# Reading a nanobody interface, swap by swap

An aspartate on one strand of the target accepts a close approach from the nanobody's CDR2 loop, hydrogen-bonding with neighboring serine and arginine residues. The target is Regulator of ribonuclease activity B domain-containing protein.

Target sequence: MSKVIAALLDTSYQDTQLLISNDEKGDNFSEFRAVDFTLYAKTREKGELAAGFINDNNYGKATYEDVENNHRIKVVINMPTTQNILCSVSGLMTCLAALYDLQYDGWGCVLQTNE

Starting nanobody: EVQVVESGGGLVQPGGSLRLSCAASGFSFSEYGVWVGWYRQAPGNQHERVAMIFSRGSTNYPDSVKGRFTISRDNAKNTGYLQMNSLKSEDTAVYYCATEVSHGGGLEEKYWGQGTQVTVSS

Predicted complex (target, then binder):
């Protein structure tokens, strides 16, 4: 099994578990909210390049920050968290991480519980 | 109020082991985007990252401690850990726990503990 396919399978599993948990807490998946996706790069140069690529192609609003020598790329997208949309975007982040030698660290958001 | 508090420091002989704990309050490690990091600072030096564990469980160590230090987290206990083995005199420092809390929309705040002293001396 290729490393990318294995990563995509793991991402899909983790996303689904988080979505099940959010559903149990009453989240309304169809509501738009800010969803944060987090990636880490090995160098400042690669982190800034990856953030620029994401911004230039309108995949989301990417911000690079050196957090105590961790080269973090935070991607914020205003989106629903219905399973097919959330897993597709999270899969994109997994693929970008594989292509650019980044570490994808998942996603989160503030739950939308009162419709 | 968000807070992290370190414990478990002390005096140990070279070759010995210590386990540091980082207890969090005011937020849950189960919340998204929470990473836990351990940093150390010896007198006259800048601080150095010695371990980091990310929200999906991946870890990062500098070469100086790789293979000797192990970071872990127990989200149910809201506590991070640093297991330090094969300690050397060079490991003597104040060790700090740090974490980051996401407020959504790309807004994050970083929090540091007060530090715990680790002294490796024969």
């Amino acid at each position: 099994m290729s490393k990318v396919i294995a990563a995509l399978l793991d991402t899909s599993y983790q996303d689904t578990q988080l979505l099940i948990s959010n559903d149990e807490k009453g989240d309304n998946f169809s509501e738009f909210r800010a969803v944060d996706f987090t990636l880490y790069a090995k160098t400042r140069e690669k982190g800034e390049l990856a953030a620029g690529f994401i911004n230039d192609n309108n995949y989301g609003k990417a911000t690079y920050e050196d957090v105590e020598n961790n080269h973090r790329i935070k991607v914020v997208i205003n989106m629903p968290t219905t399973q097919n949309i959330l897993c597709s975007v999270s899969g994109l982040m997994t693929c970008l991480a594989a292509l650019y030698d980044l570490q994808y660290d998942g996603w989160g958001c503030v739950l939308q519980t009162n419709e | 109020e968000v807070q992290v508090v370190e414990s478990g420091g002390g005096l140990v002989q070279p070759g010995g082991s210590l386990r540091l704990s980082c207890a969090a309050s005011g937020f849950s490690f189960s919340e998204y985007g929470v990473w836990v990091g351990w940093y150390r600072q010896a007198p006259g030096n800048q601080h150095e990252r010695v371990a980091m564990i990310f929200s999906r469980g991946s870890t990062n160590y500098p070469d100086s401690v790789k293979g000797r230090f192990t970071i872990s987290r127990d989200n149910a206990k809201n506590t991070g850990y640093l297991q330090m083995n094969s300690l050397k005199s060079e490991d003597t420092a104040v060790y700090y726990c740090a974490t980051e809390v996401s407020h959504g929309g790309g807004l994050e705040e970083k929090y540091w503990g007060q530090g715990t002293q680790v002294t490796v001396s024969s």

Every structure and binding verdict here is computed rather than measured. Numbering runs sequentially along each chain, following no antibody scheme. Each round makes swaps in the current lead, the best nanobody so far.

## CDR2 and the strand around target D105

Binder W35 rests against target V67, and S55 hydrogen-bonds to target D105. With W35K/S55R, which way does binding move? Probably nowhere: the prediction is about level, and the lead stays. In a shifted pose, R55 forms a salt bridge with target D36, while K35 bonds to target Y40 but approaches the positive R72. Gain and repulsion may cancel.

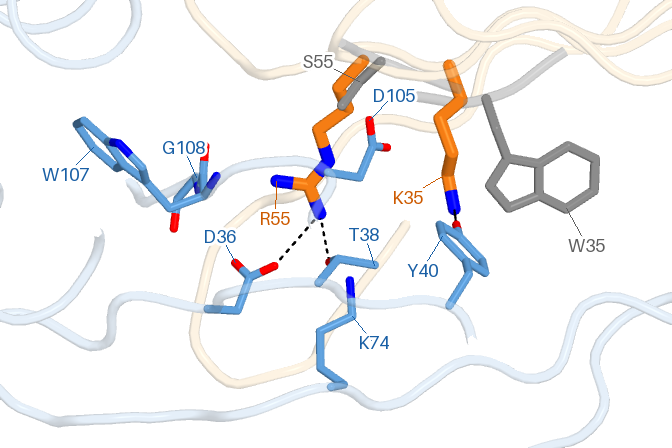
W35K/S55R near target D36, Y40 and D105, with old side chains gray, new ones orange and target residues blue. Dashes in these pictures mark polar contacts in a single prediction; the description keeps to bonds found in a majority of the models.

Binder R56 engages target D10, T11, Y104 and D105, while E100 pairs with target R72. Would I regret ordering R56N/E100A? Probably; predicted binding worsens. No reliable pose emerges, but asparagine plausibly lacks the reach and charge of arginine.

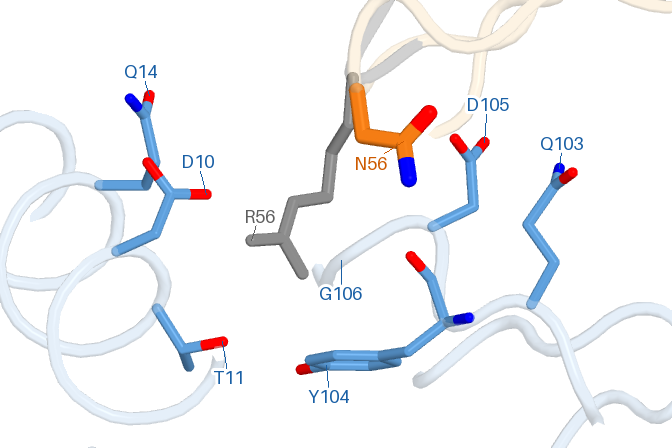
R56N overlaid on the lead's pose, near target D10, T11 and D105.

R56S/E108K replaces that same arginine and a glutamate that bridges target R72 and K74. Does it loosen the hold? Yes, the modelled hold weakens. The placement is uncertain, though lysine would presumably face two positive residues.

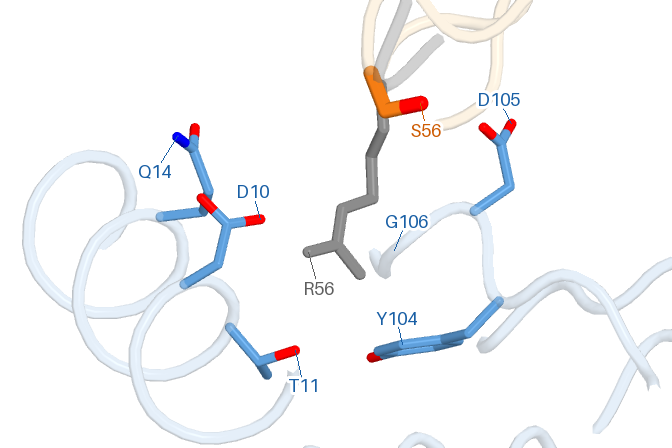
R56S overlaid on the lead's pose, near target D10, Y104 and D105.

## CDR1, CDR3 and the target's basic residues

Binder G33 has no steady contact, and E100 pairs with target R72. Where does G33N/E100L send binding? Sharply upward, by prediction, and this becomes the current lead. N33 bonds to the backbone of target D105, L100 grazes target V67 and R72, and framework Y39 and R49 gain bonds to target E68. The added bonds may help, but neither swap can claim sole credit.

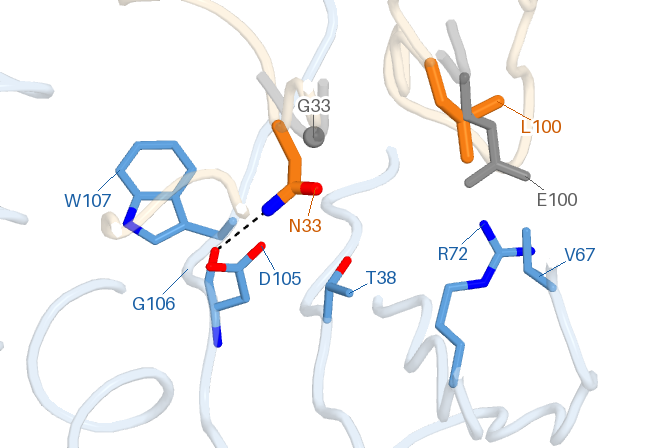
G33N/E100L near target V67, R72 and D105.

Binder M52 lies against target N70, and E108 bridges target R72 and K74. Is M52R/E108Y an order I'd regret? Probably; computed binding is far worse. There is no trustworthy pose, but neutral tyrosine cannot replace those salt bridges, a likely cost.

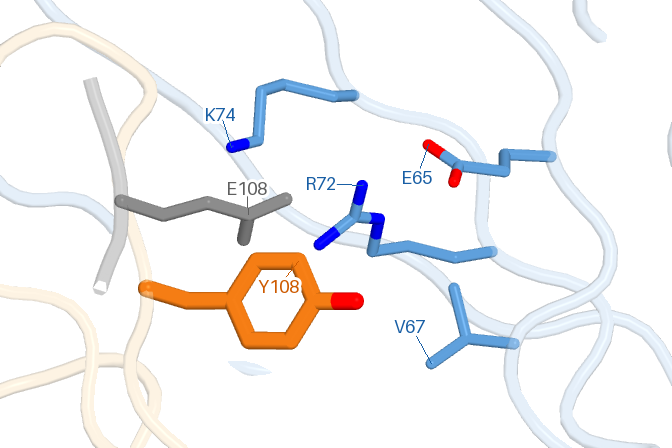
E108Y near target E65, R72 and K74.

Binder E31 pairs with target K25, while S58 brushes target Q103. Does E31R/S58L weaken the grip? Yes, greatly, in the prediction. With the geometry unresolved, repulsion between R31 and target K25 is only a reasonable guess.

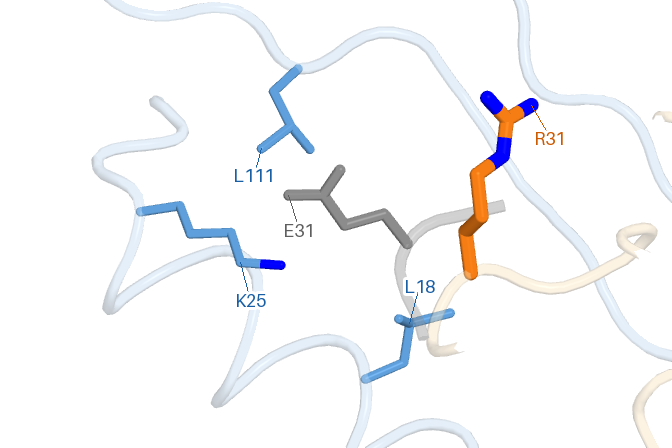
E31R overlaid on the lead's pose, near target L18 and K25.

Binder L100 grazes target V67 and R72, S102 bonds to target K74, and E108 bridges both basic residues. Which direction does L100I/S102Y/E108W take binding? Steeply downward, the model suggests, with no dependable pose. Bulky aromatics may suit this charged patch less well than the polar groups they replace.

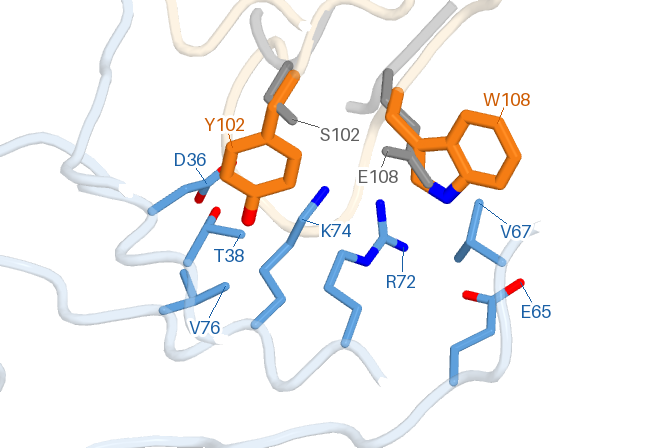
S102Y and E108W overlaid on the lead's pose, near target R72 and K74.

## Between the target's helix and strand

Binder M52 touches target N70, while R56 links the target's helical T11 and Q14 to its D105 strand. Would I regret M52I/R56G? Probably; expected binding falls a long way. No pose is convincing, but glycine leaves no side chain to span that gap, which may explain the drop.

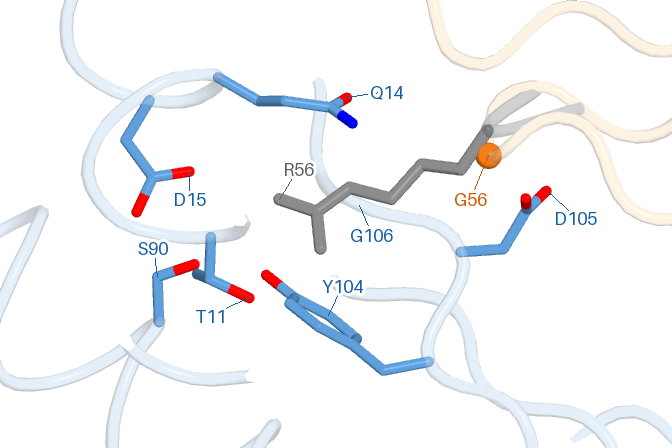
R56G overlaid on the lead's pose, near target T11, Q14 and D105.

Binder N33 bonds to the backbone of target D105, and L107 has no lasting partner. Does N33V/L107R reduce the hold? Yes, the predicted hold is much reduced. Neither new residue makes steady contact, the pose shifts, and CDR3 loses bonds to target K74 and D36. Valine's nonpolar side chain may contribute.

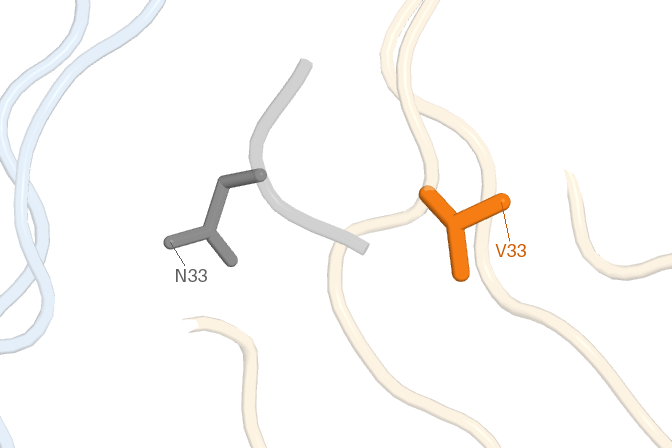
N33V with the old binder overlaid on the new pose and no target residue close enough to draw.

N33G/R56K changes two residues that both bond to target D105. Where does binding go? Far downward, as computed, without a settled pose. Lysine keeps the charge, so the cost may lie in losing arginine's broad bonding group, the asparagine, or both.

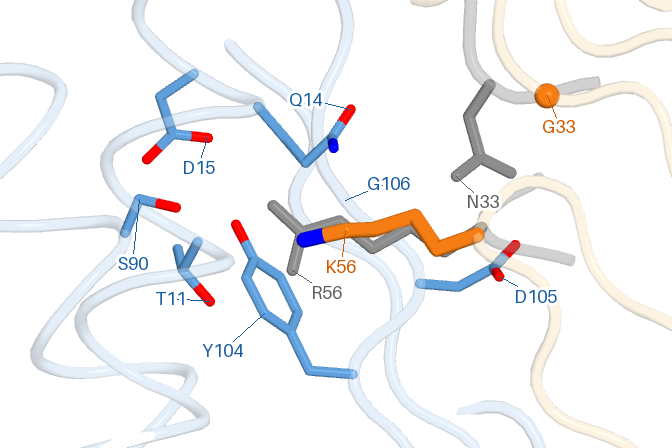
N33G/R56K near target T11, Q14 and D105.

## The strand face around target Y40

Binder N33 bonds to target D105, W35 leans on target E68, and the G105 backbone bonds to target D36. Would N33Q/W35V/G105Y be a regrettable order? Probably; modelled binding worsens. Q33 bonds to the target backbone at D105 and G106, V35 only skims target Y40, and Y105 meets target A34. Losing the tryptophan's bulk and the glycine's bond may outweigh these gains.

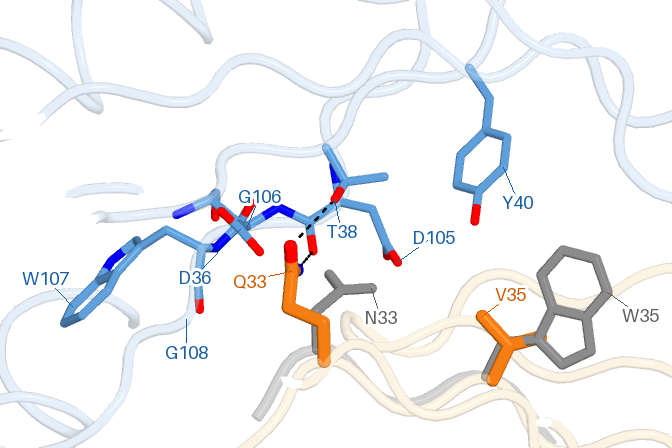
N33Q and W35V near target Y40, D105 and W107.

Binder F54 sits against target Y40 and N70, and the S55 backbone bonds to target D105. Does F54Y/S55R loosen the hold? No, the predicted hold is firmer, making this the current lead. The pose shifts and N33 loses its bond, but Y54 bonds to target N70 and R55 lies along target W107. Tyrosine plausibly helps by adding a hydroxyl while preserving ring packing, though its effect is not isolated.

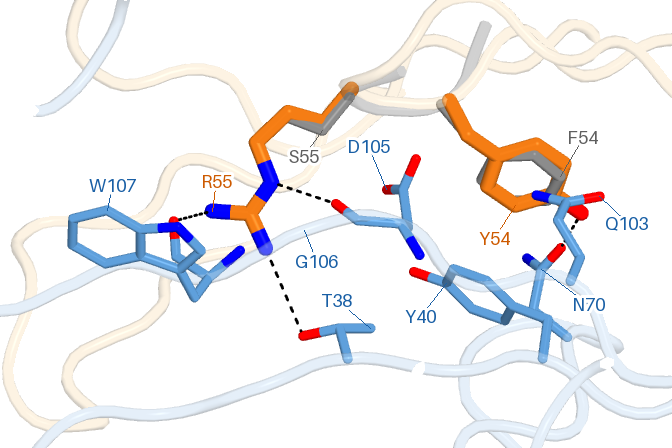
F54Y/S55R near target Y40, N70 and W107.

Binder Y54 contacts target Y40, N70 and Q103, and R56 now pairs with target D10. Which way does Y54N/R56Y move binding? Strongly downward, by prediction. In a changed pose, N54 bonds to target Y104 and D105, and Y56 to target D15, while binder W35 and Y39 leave target E68. The new bonds apparently cannot repay the lost packing and charge pairing.

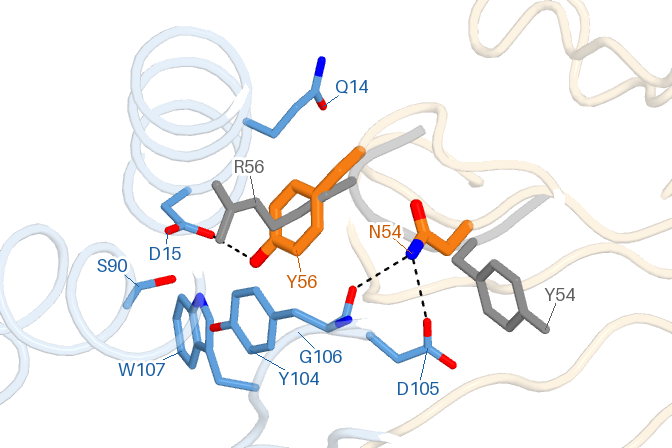
Y54N/R56Y near target D15, Y104 and D105, with the old binder overlaid on the new pose.

Y54W/E108P replaces the tyrosine on target N70 and the glutamate bridging target R72 and K74. Would I regret it? Probably; computed binding is much poorer. No clear pose results, but tryptophan may crowd the site, and proline removes a charge while possibly distorting CDR3.

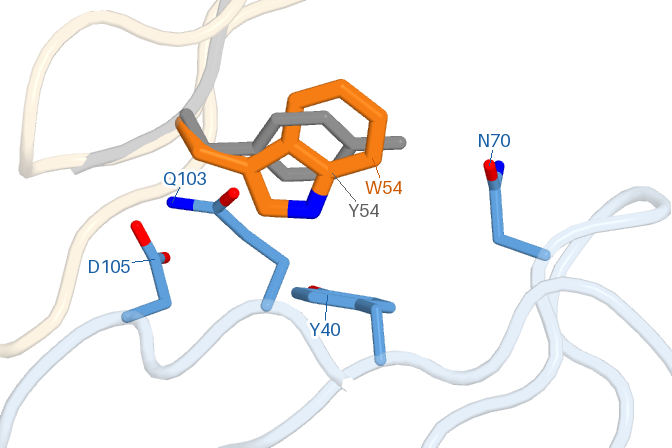
Y54W near target Y40, N70 and Q103.

## The target's Q103 to W107 stretch and its flanks

Binder R55, R56 and S58 touch target W107, D10 and Q103 respectively. Does R55S/R56E/S58L weaken the grip? Yes, the expected grip is far weaker. The arrangement is unresolved, though E56 would plausibly be repelled by the target's nearby aspartates.

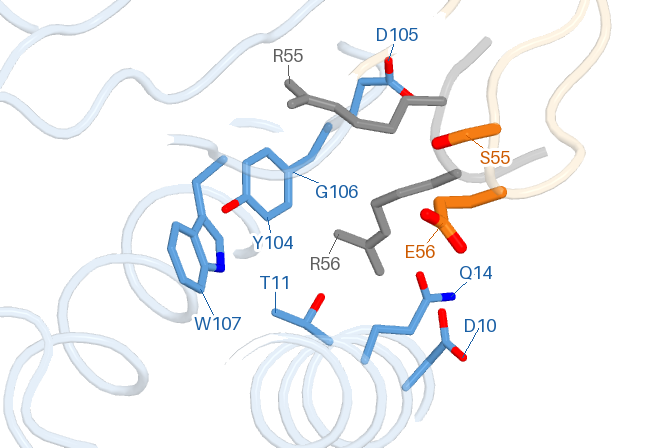
R55S and R56E overlaid on the lead's pose, near target D10, D105 and W107.

Binder R55 bonds to target D105 and W107, H103 brushes target V110, and K110 pairs with target E68. Where does R55S/H103L/K110L take binding? Upward, the model predicts, and it becomes the current lead. S55 bonds to the side chain of target D105, L103 still only brushes target V110, and L110 touches target E68 without a salt bridge. Binder N33 and W35 gain bonds to target W107 and Y40, so a better fit along the strands may be responsible.

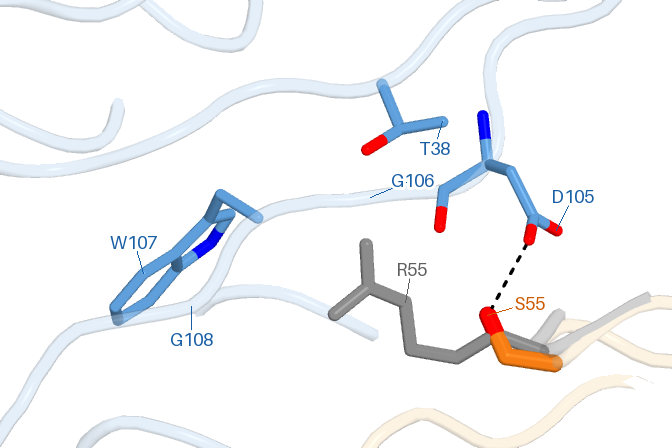
R55S near target D105 and W107.

Binder N33, S55 and G105 bond to target W107, D105 and D36 respectively. Would I regret ordering N33Q/S55L/G105N? Probably; predicted binding declines. Q33 finds no steady partner, L55 keeps only its backbone bond, and N105 merely grazes target A34 and D36. The lost hydrogen bonds are a likely cause.

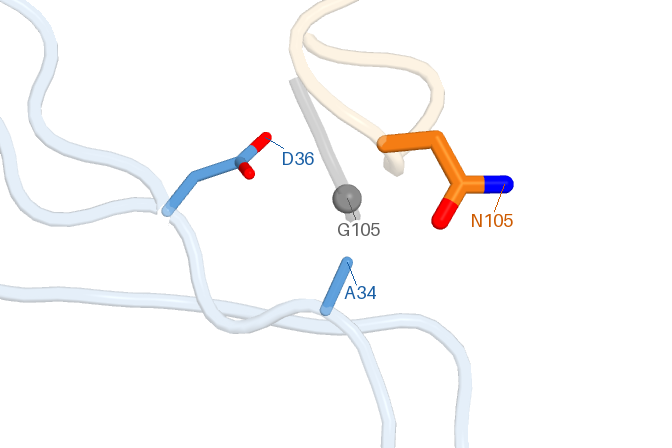
G105N near target A34 and D36.

## The whole interface

The best design carries G33N/F54Y/E100L/H103L/K110L and is predicted to bind far better than the start, with a confidently modelled interface.

Final nanobody: EVQVVESGGGLVQPGGSLRLSCAASGFSFSEYNVWVGWYRQAPGNQHERVAMIYSRGSTNYPDSVKGRFTISRDNAKNTGYLQMNSLKSEDTAVYYCATLVSLGGGLEELYWGQGTQVTVSS

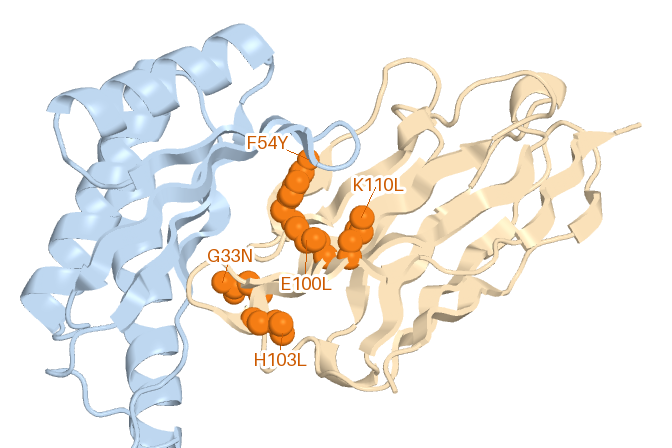
The final complex, target pale blue and binder pale orange, with side chains that differ from the start as orange spheres.

The predictions favor a binder with arginine at 56, between the target's acidic helix and D105, and glutamate at 108, facing target R72 and K74. Every round replacing either fares worse, although always alongside other swaps. Along the target's strands, they favor asparagine at binder position 33 for backbone bonding, tryptophan at 35, tyrosine at 54 for packing and a hydrogen bond, and glycine at 105 beside target D36. Serine at 55 suits target D105, though arginine is tolerated.

Leucine is accepted at binder positions 100, 103 and 110, so not every salt bridge seems necessary, while framework Y39, R49 and W112 cover target E68 to N70. The predictions discourage shortening or reversing the charge of binder R56, putting positive or bulky groups opposite the target's basic residues, and trading hydrogen-bonding side chains along the D105 strand for greasy ones.